# Designing a minibinder for a UPF0235 protein

The target is UPF0235 protein H0T92_17755 from Pyrinomonadaceae: MIACEERDGAIYFAVRVVPRAAQSVVIGEHDSVLRVKLAAPPVEGAANKELIRLLADVFGVPSRAVEITGGHTSKLKRVRVRGASRAALQNLAAVG

The starting binder has 87 residues: SKREENEMDLLKQIARIVLAQYDTLSEKKIREYERYVERVLREGSKKNREFGRELKEFIKEVKLYREGKRGRKELDKAMERIKRAMQ

The two are predicted to dock like this:
């Protein structure tokens, strides 16, 4: 299960990013954290932009609904996604 | 192989998207995913074709649920099945 907080129609959770992938995909859950691969160079702004795009796509929300709330320069990032639920997150992160 | 692994990653990504968006995903996106799965069934590795068949059945059950031809219990069963196949 992903450690998360749900409030005010948004979910808050941590994401660990693996950059320089061939394609951007959700890998699944590890140690209660969502893991993703990003097709982005190891330049901080590029990874953050691609993470926002990936999460918006997999939750089916507009990009503006996704915010990185912390860890902008870290591989362990904290995010908020408006219009997404705990159930959607846990289904998305299903043990693969 | 790397190509085979990337293909499996993308199949699992589709499964995760459909799991998260089963009632809100656009018909256009569903058709796009179905086309990709059909390509894997024609041209993919044995392992990827096997998962592709499970994913095809899952998408079919989701479509039937959205059309009112399946209930929540059938959807939940299909969701558990694809989650097991992802392991």
């Amino acid at each position: 299960m992903i450690a998360c907080e749900e409030r005010d129609g948004a979910i808050y959770f941590a994401v660990r990013v693996v950059p320089r992938a061939a394609q951007s995909v959700v890998i699944g859950e590890h140690d209660s954290v969502l893991r993703v691969k990003l097709a982005a160079p190891p330049v901080e702004g590029a990874a953050n932009k691609e993470l926002i795009r990936l999460l918006a796509d997999v939750f089916g929300v507009p990009s503006r609904a996704v915010e990185i709330t912390g860890g902008h320069t870290s591989k362990l990032k904290r995010v908020r996604v408006r219009g997404a639920s705990r159930a959607a997150l846990q289904n998305l992160a299903a043990v693969g | 192989s790397k190509r085979e692994e990337n293909e499996m990653d993308l199949l699992k990504q589709i499964a995760r998207i459909v799991l998260a968006q089963y009632d809100t995903l656009s018909e256009k996106k569903i058709r796009e995913y179905e086309r990709y799965v059909e390509r894997v069934l024609r041209e993919g590795s044995k392992k990827n074709r096997e998962f592709g068949r499970e994913l095809k059945e899952f998408i079919k059950e989701v479509k039937l649920y959205r059309e009112g031809k399946r209930g929540r219990k059938e959807l939940d069963k299909a969701m558990e099945r694809i989650k097991r196949a992802m392991q």

The target site combines a strand region (Val25 to Gly28, and Lys37), helical patches around Val58 and Leu92, and adjoining loops. The binder meets it mainly with helix 1, the following loop and helix 4. All structures and binding effects here are computed, not measured. Each design adds mutations to the parent sequence, the best binder so far.

## Helix 1 and the following loop

Arg16, in helix 1, rests against target Val26 and Leu92 and hydrogen-bonds to the backbone of Ile27, Leu92 and Ala94. Does R16E weaken binding?

Yes, it is predicted to be far weaker, with no reliable bound structure. Arginine can donate hydrogen bonds to backbone carbonyls, which the shorter, negative glutamate would probably repel.

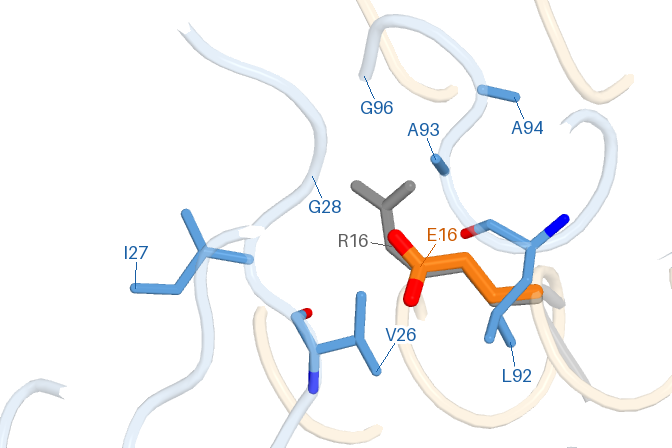
R16E overlaid on the parent pose near target Val26, Ile27 and Leu92, with the old side chain gray, the new orange and target residues blue. Here and below, any dashes link polar atoms that lie close in one sampled model; the discussion ignores those that don't recur across predictions.

Loop residue Gln21 hydrogen-bonds to the backbone of target Asp57 and Val58 and touches Phe59, while Arg81 in helix 4 has no lasting contact. Does Q21M with R81K at least match the parent sequence?

No, it falls far short in prediction, and its placement is uncertain. Losing the glutamine's hydrogen-bonding amide is a plausible cause, though the mutations are not separated.

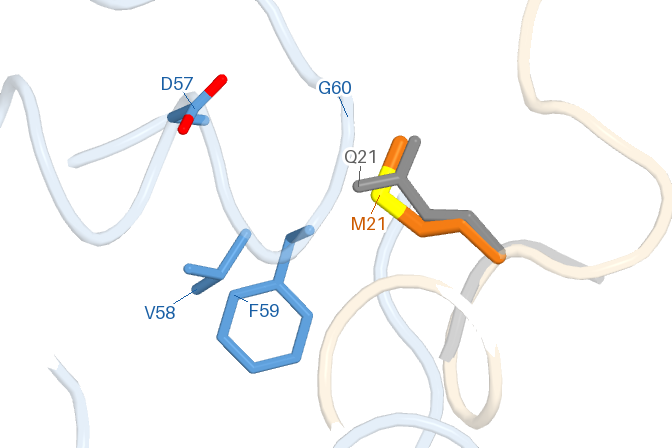
Q21M overlaid on the parent pose beside target Asp57, Val58 and Phe59.

In helix 1, Asp9 and Gln13 both touch target Val25. Asp9 also forms a salt bridge with Lys37, and Gln13 hydrogen-bonds to the Val26 backbone. Does D9E with Q13T strengthen the hold?

No, predicted binding gets much weaker, with no convincing complex. Glutamate keeps the charge but changes the reach, and threonine may be too short to meet the strand.

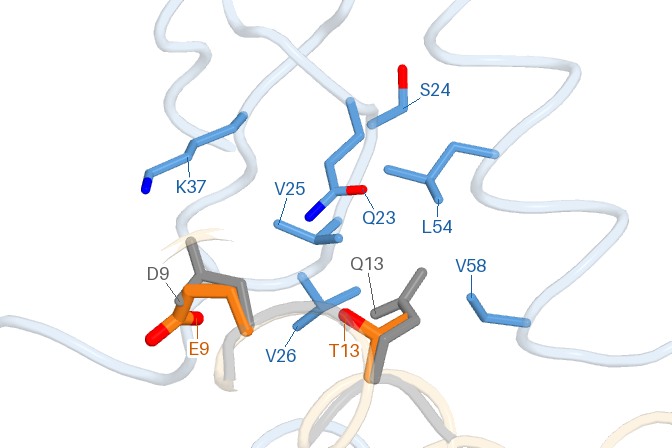
D9E and Q13T overlaid on the parent pose near target Val25, Val26 and Lys37.

## Where helices 1 and 4 meet the target

Leu10 in helix 1 leans on target Gln23, and Met86 in helix 4 grazes Val95 and Gly96. Does L10K with M86L gain or lose affinity?

It gains predicted affinity and becomes the parent sequence. Lys10 only brushes target Gln23, and Leu86 only brushes Ala94, so contacts do not explain the gain. Lysine may simply suit an exposed edge.

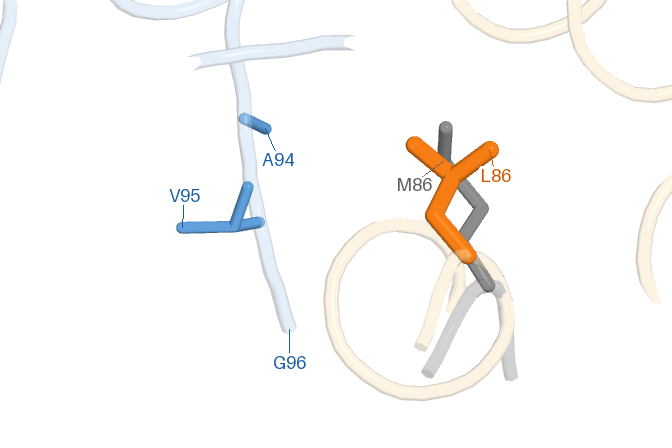
M86L beside target Ala94, Val95 and Gly96.

Next to Arg16 and its backbone hydrogen bonds, Ile17 sits against target Val58. How does R16T with I17V compare with the parent sequence?

Its predicted affinity is far lower. Thr16 touches target Val26 and Val58 but loses the hydrogen bonds, and Val17 hardly reaches Asp57 and Val58. Both side chains may be too short, despite new contacts elsewhere.

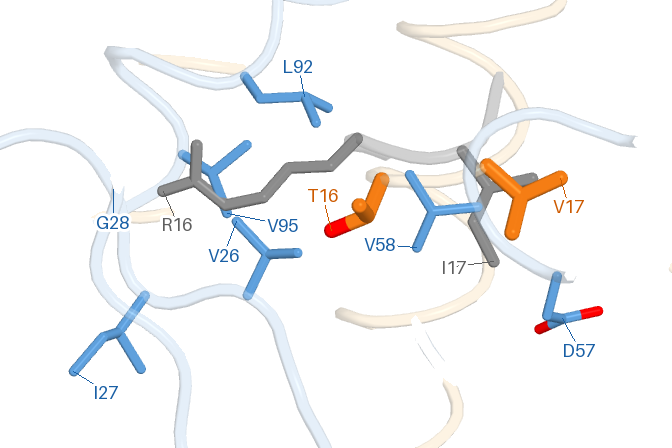
R16T and I17V near target Val26, Val58 and Leu92.

Met79, in helix 4, lightly touches target Asn91. Does M79H make a weaker binder?

Yes, much weaker in the model. His79 holds no steady contact, Lys83 stops packing against target Asn91 and Ala94, and Gln87 against Gly96. The flexible methionine may seat helix 4 better than a polar ring.

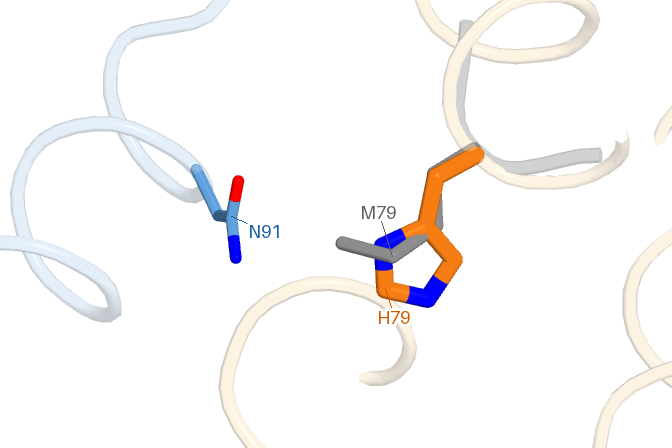
M79H beside target Asn91.

Arg16 bridges the target's strand and its Leu92 region, while Leu86 skims Ala94. Is R16L with L86F at least as good as the parent sequence?

No, it is predicted to be far worse. Leu16 contacts target Val26, Leu92 and Val95, and Phe86 meets Val95. Hydrophobic contact apparently cannot replace the arginine's hydrogen bonds, though Phe86 may share the blame.

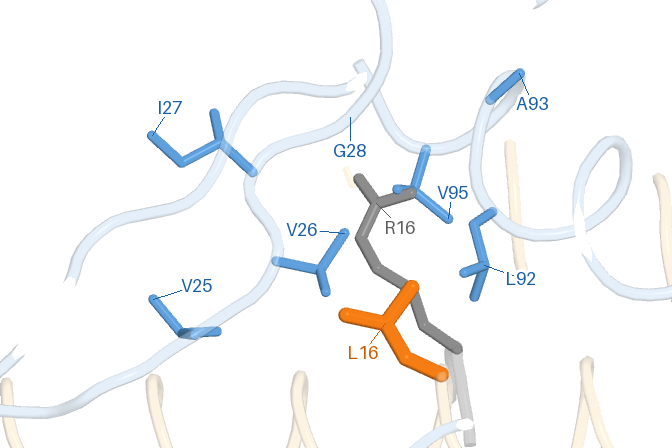
R16L near target Val26, Leu92 and Val95.

Gln13 hydrogen-bonds to the target backbone at Val26, and Gln21 at Asp57 and Val58. Does Q13E with Q21R tighten binding?

No, modelled binding weakens sharply. Both new residues keep those bonds, but Arg16 loses its packing against target Val26 and its bond to Leu92, and Lys83 its bond to Asn91. The new charges or added bulk may shift the fit, even though Lys29 gains a salt bridge with target Asp57.

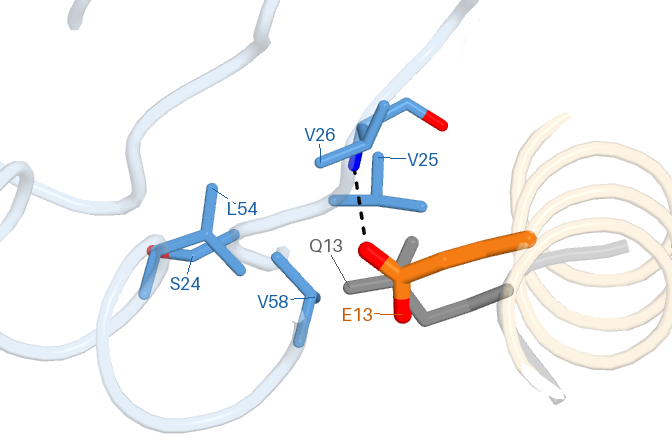
Q13E beside target Val25 and Val26.

## Along helix 1

Lys12, in helix 1, makes no consistent contact with the target. Does K12T gain or lose affinity?

It gains, by prediction, and K12T joins the parent sequence. Thr12 makes no consistent contact either, so any benefit is presumably indirect.

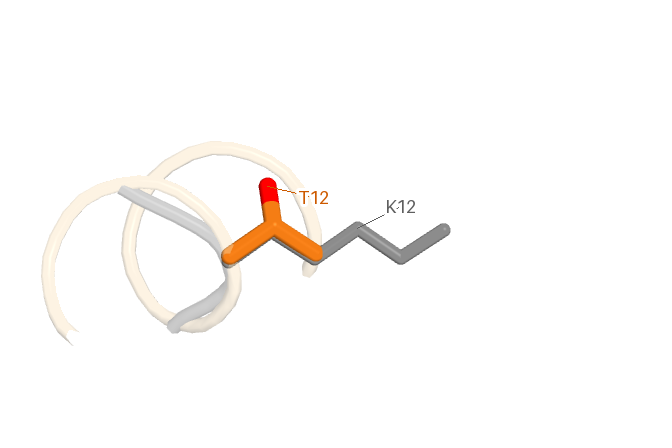
K12T, with no target residue close enough to draw.

Arg16 now hydrogen-bonds to the backbone of target Val26, Ile27, Leu92 and Ala94, and Gln21 to that of Asp57 and Val58. How does R16E with Q21H compare?

It falls far below the parent sequence in predicted affinity and has no dependable pose. R16E was very damaging alone, so this says little about histidine.

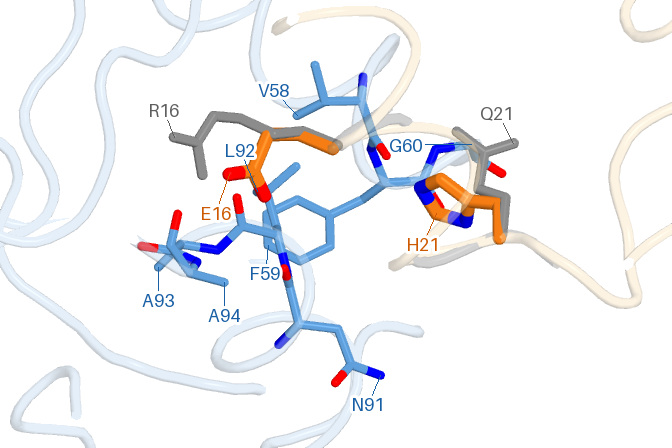
R16E and Q21H overlaid on the parent pose near target Val58, Phe59 and Leu92.

Asp9 pairs with target Lys37, and Gln13 with the Val26 backbone. Does D9S with Q13T weaken binding?

Yes, greatly, according to the prediction, which finds no settled complex. Serine cannot form the salt bridge, but Q13T also appears in the earlier design that kept the charge and could account for both losses.

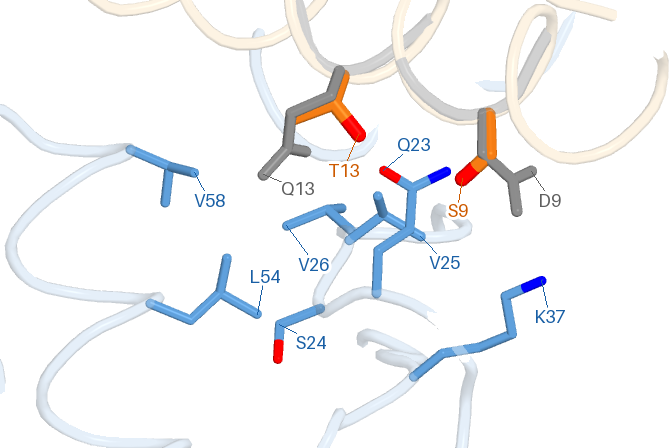
D9S and Q13T overlaid on the parent pose near target Val25, Val26 and Lys37.

Early in helix 1, the Asn6 backbone hydrogen-bonds to target Gln23, while Arg16 ties strand to helix. Does N6L with R16I meet the standard of the parent sequence?

No, its computed binding is far poorer. Leu6 just grazes target Ala22 and Gln23, and Ile16 lies against Val26, Leu92 and Val95 without hydrogen bonds. Leu19, Ala20 and Met79 also lose contacts, suggesting that the arginine helps position its neighbors.

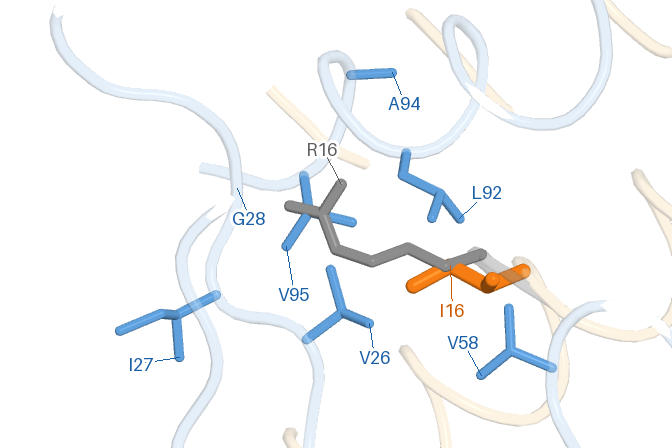
R16I near target Val26, Leu92 and Val95.

Late in helix 1, Ile17 contacts target Val58 and Leu19 contacts Asn91. Does I17Y with L19E strengthen the hold?

No, binding is expected to be much weaker, and no trustworthy arrangement emerges. Tyrosine may crowd the interface, or glutamate may put a charge where nonpolar contact is needed.

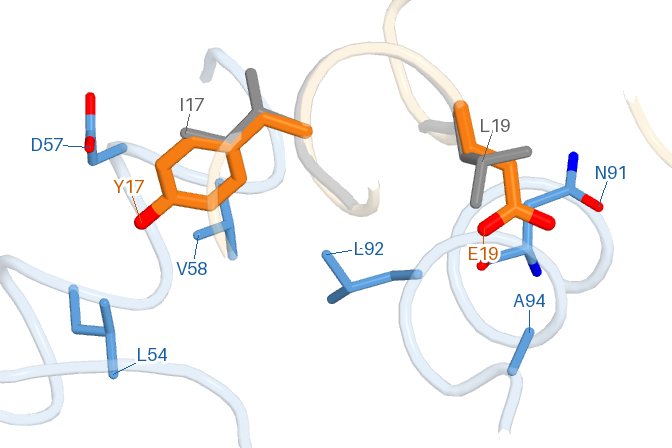
I17Y and L19E overlaid on the parent pose near target Val58 and Asn91.

## Helix 4 and the binder's loops

Leu19 rests on target Asn91, and the terminal Gln87 touches Gly96 and hydrogen-bonds to its backbone. Does L19Q with Q87F gain or lose affinity?

It loses a great deal of predicted affinity, leaving the pose unresolved. A polar residue again replaces Leu19, but phenylalanine also removes a hydrogen-bonding side chain, so either could matter.

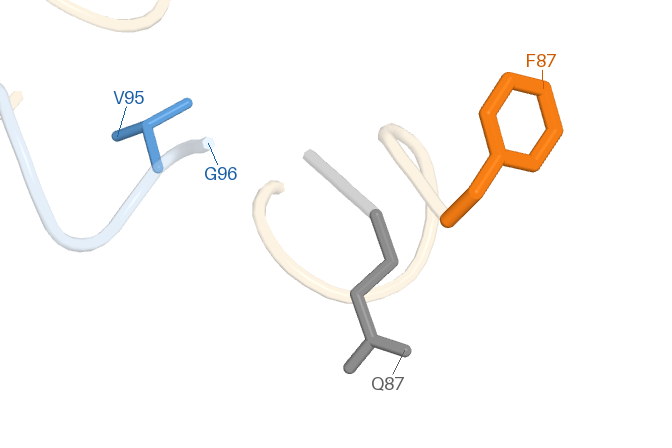
Q87F beside target Val95 and Gly96.

Arg72 and Glu80, both in helix 4, have no regular target contact. How does R72K with E80K compare with the parent sequence?

It does better in prediction, and both mutations are kept. Neither lysine engages the target steadily. However, Lys83 gains a hydrogen bond to the target's Val95 backbone, Arg16 switches from Ala94 to Ala93, and Gln87 stops packing against Gly96. The altered surface charge may subtly reposition helix 4.

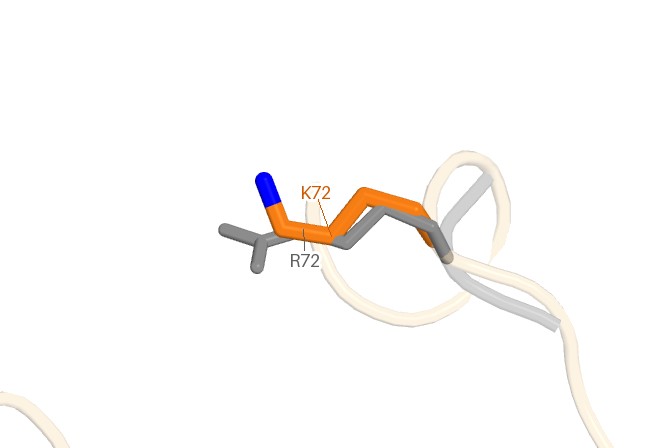
R72K, with no target residue near enough to show.

Asp9 holds target Lys37 and touches Val25, while Gln21 bonds to the Asp57 and Val58 backbone. Does D9A with Q21S make a weaker binder?

Yes, far weaker as modelled, with no credible bound position. Alanine lacks the charge and serine probably lacks the reach, so both ends of this contact surface may loosen.

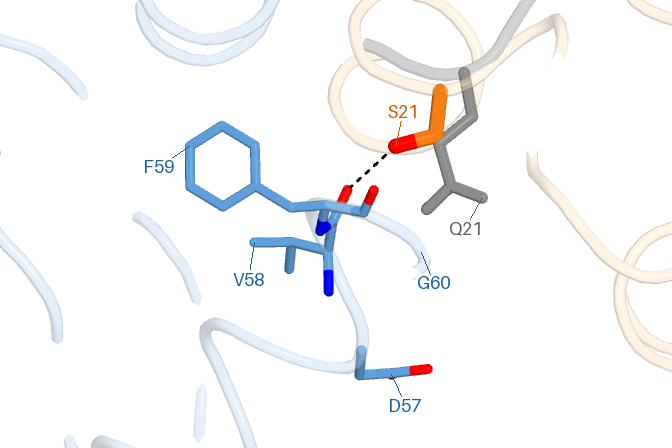
Q21S beside target Asp57, Val58 and Phe59.

## What this target wants

The best design carries L10K, K12T, R72K, E80K and M86L. It has a confidently modelled interface and is predicted to bind far better than the start: SKREENEMDKLTQIARIVLAQYDTLSEKKIREYERYVERVLREGSKKNREFGRELKEFIKEVKLYREGKRGKKELDKAMKRIKRALQ

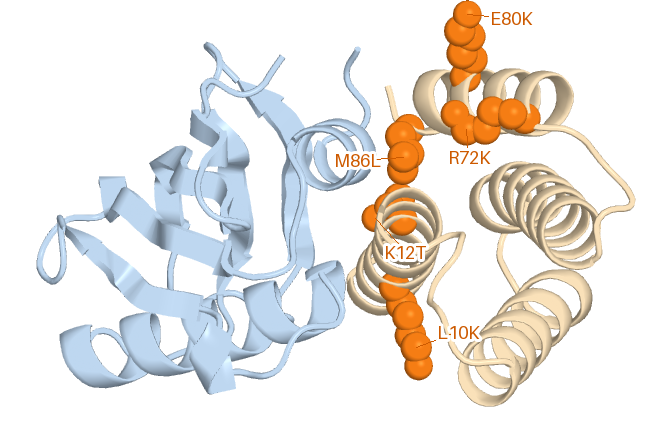
The final complex, with the target pale blue, the binder pale orange and mutated side chains as orange spheres.

The predictions favor long hydrogen-bond donors facing the target's exposed backbone. Arg16 is the clearest case, reaching target Val26, Ile27, Leu92 and Ala93. They also favor neutral glutamines at binder positions 13 and 21, and Asp9 opposite target Lys37, although these positions change only in paired mutations.

Around them, the models favor moderate nonpolar side chains: Ile17 against target Val58, Leu19 and Met79 against Asn91, Ala20 against Leu92, and Leu86 against Ala94. Lys83 adds hydrogen bonds to target Asn91 and Val95.

The predictions argue against acidic, short or purely hydrophobic residues at binder position 16, histidine at 79 and, less certainly, polar residues at 19. They favor preserving this core and exploring the edges and outer surface, where every predicted gain arises.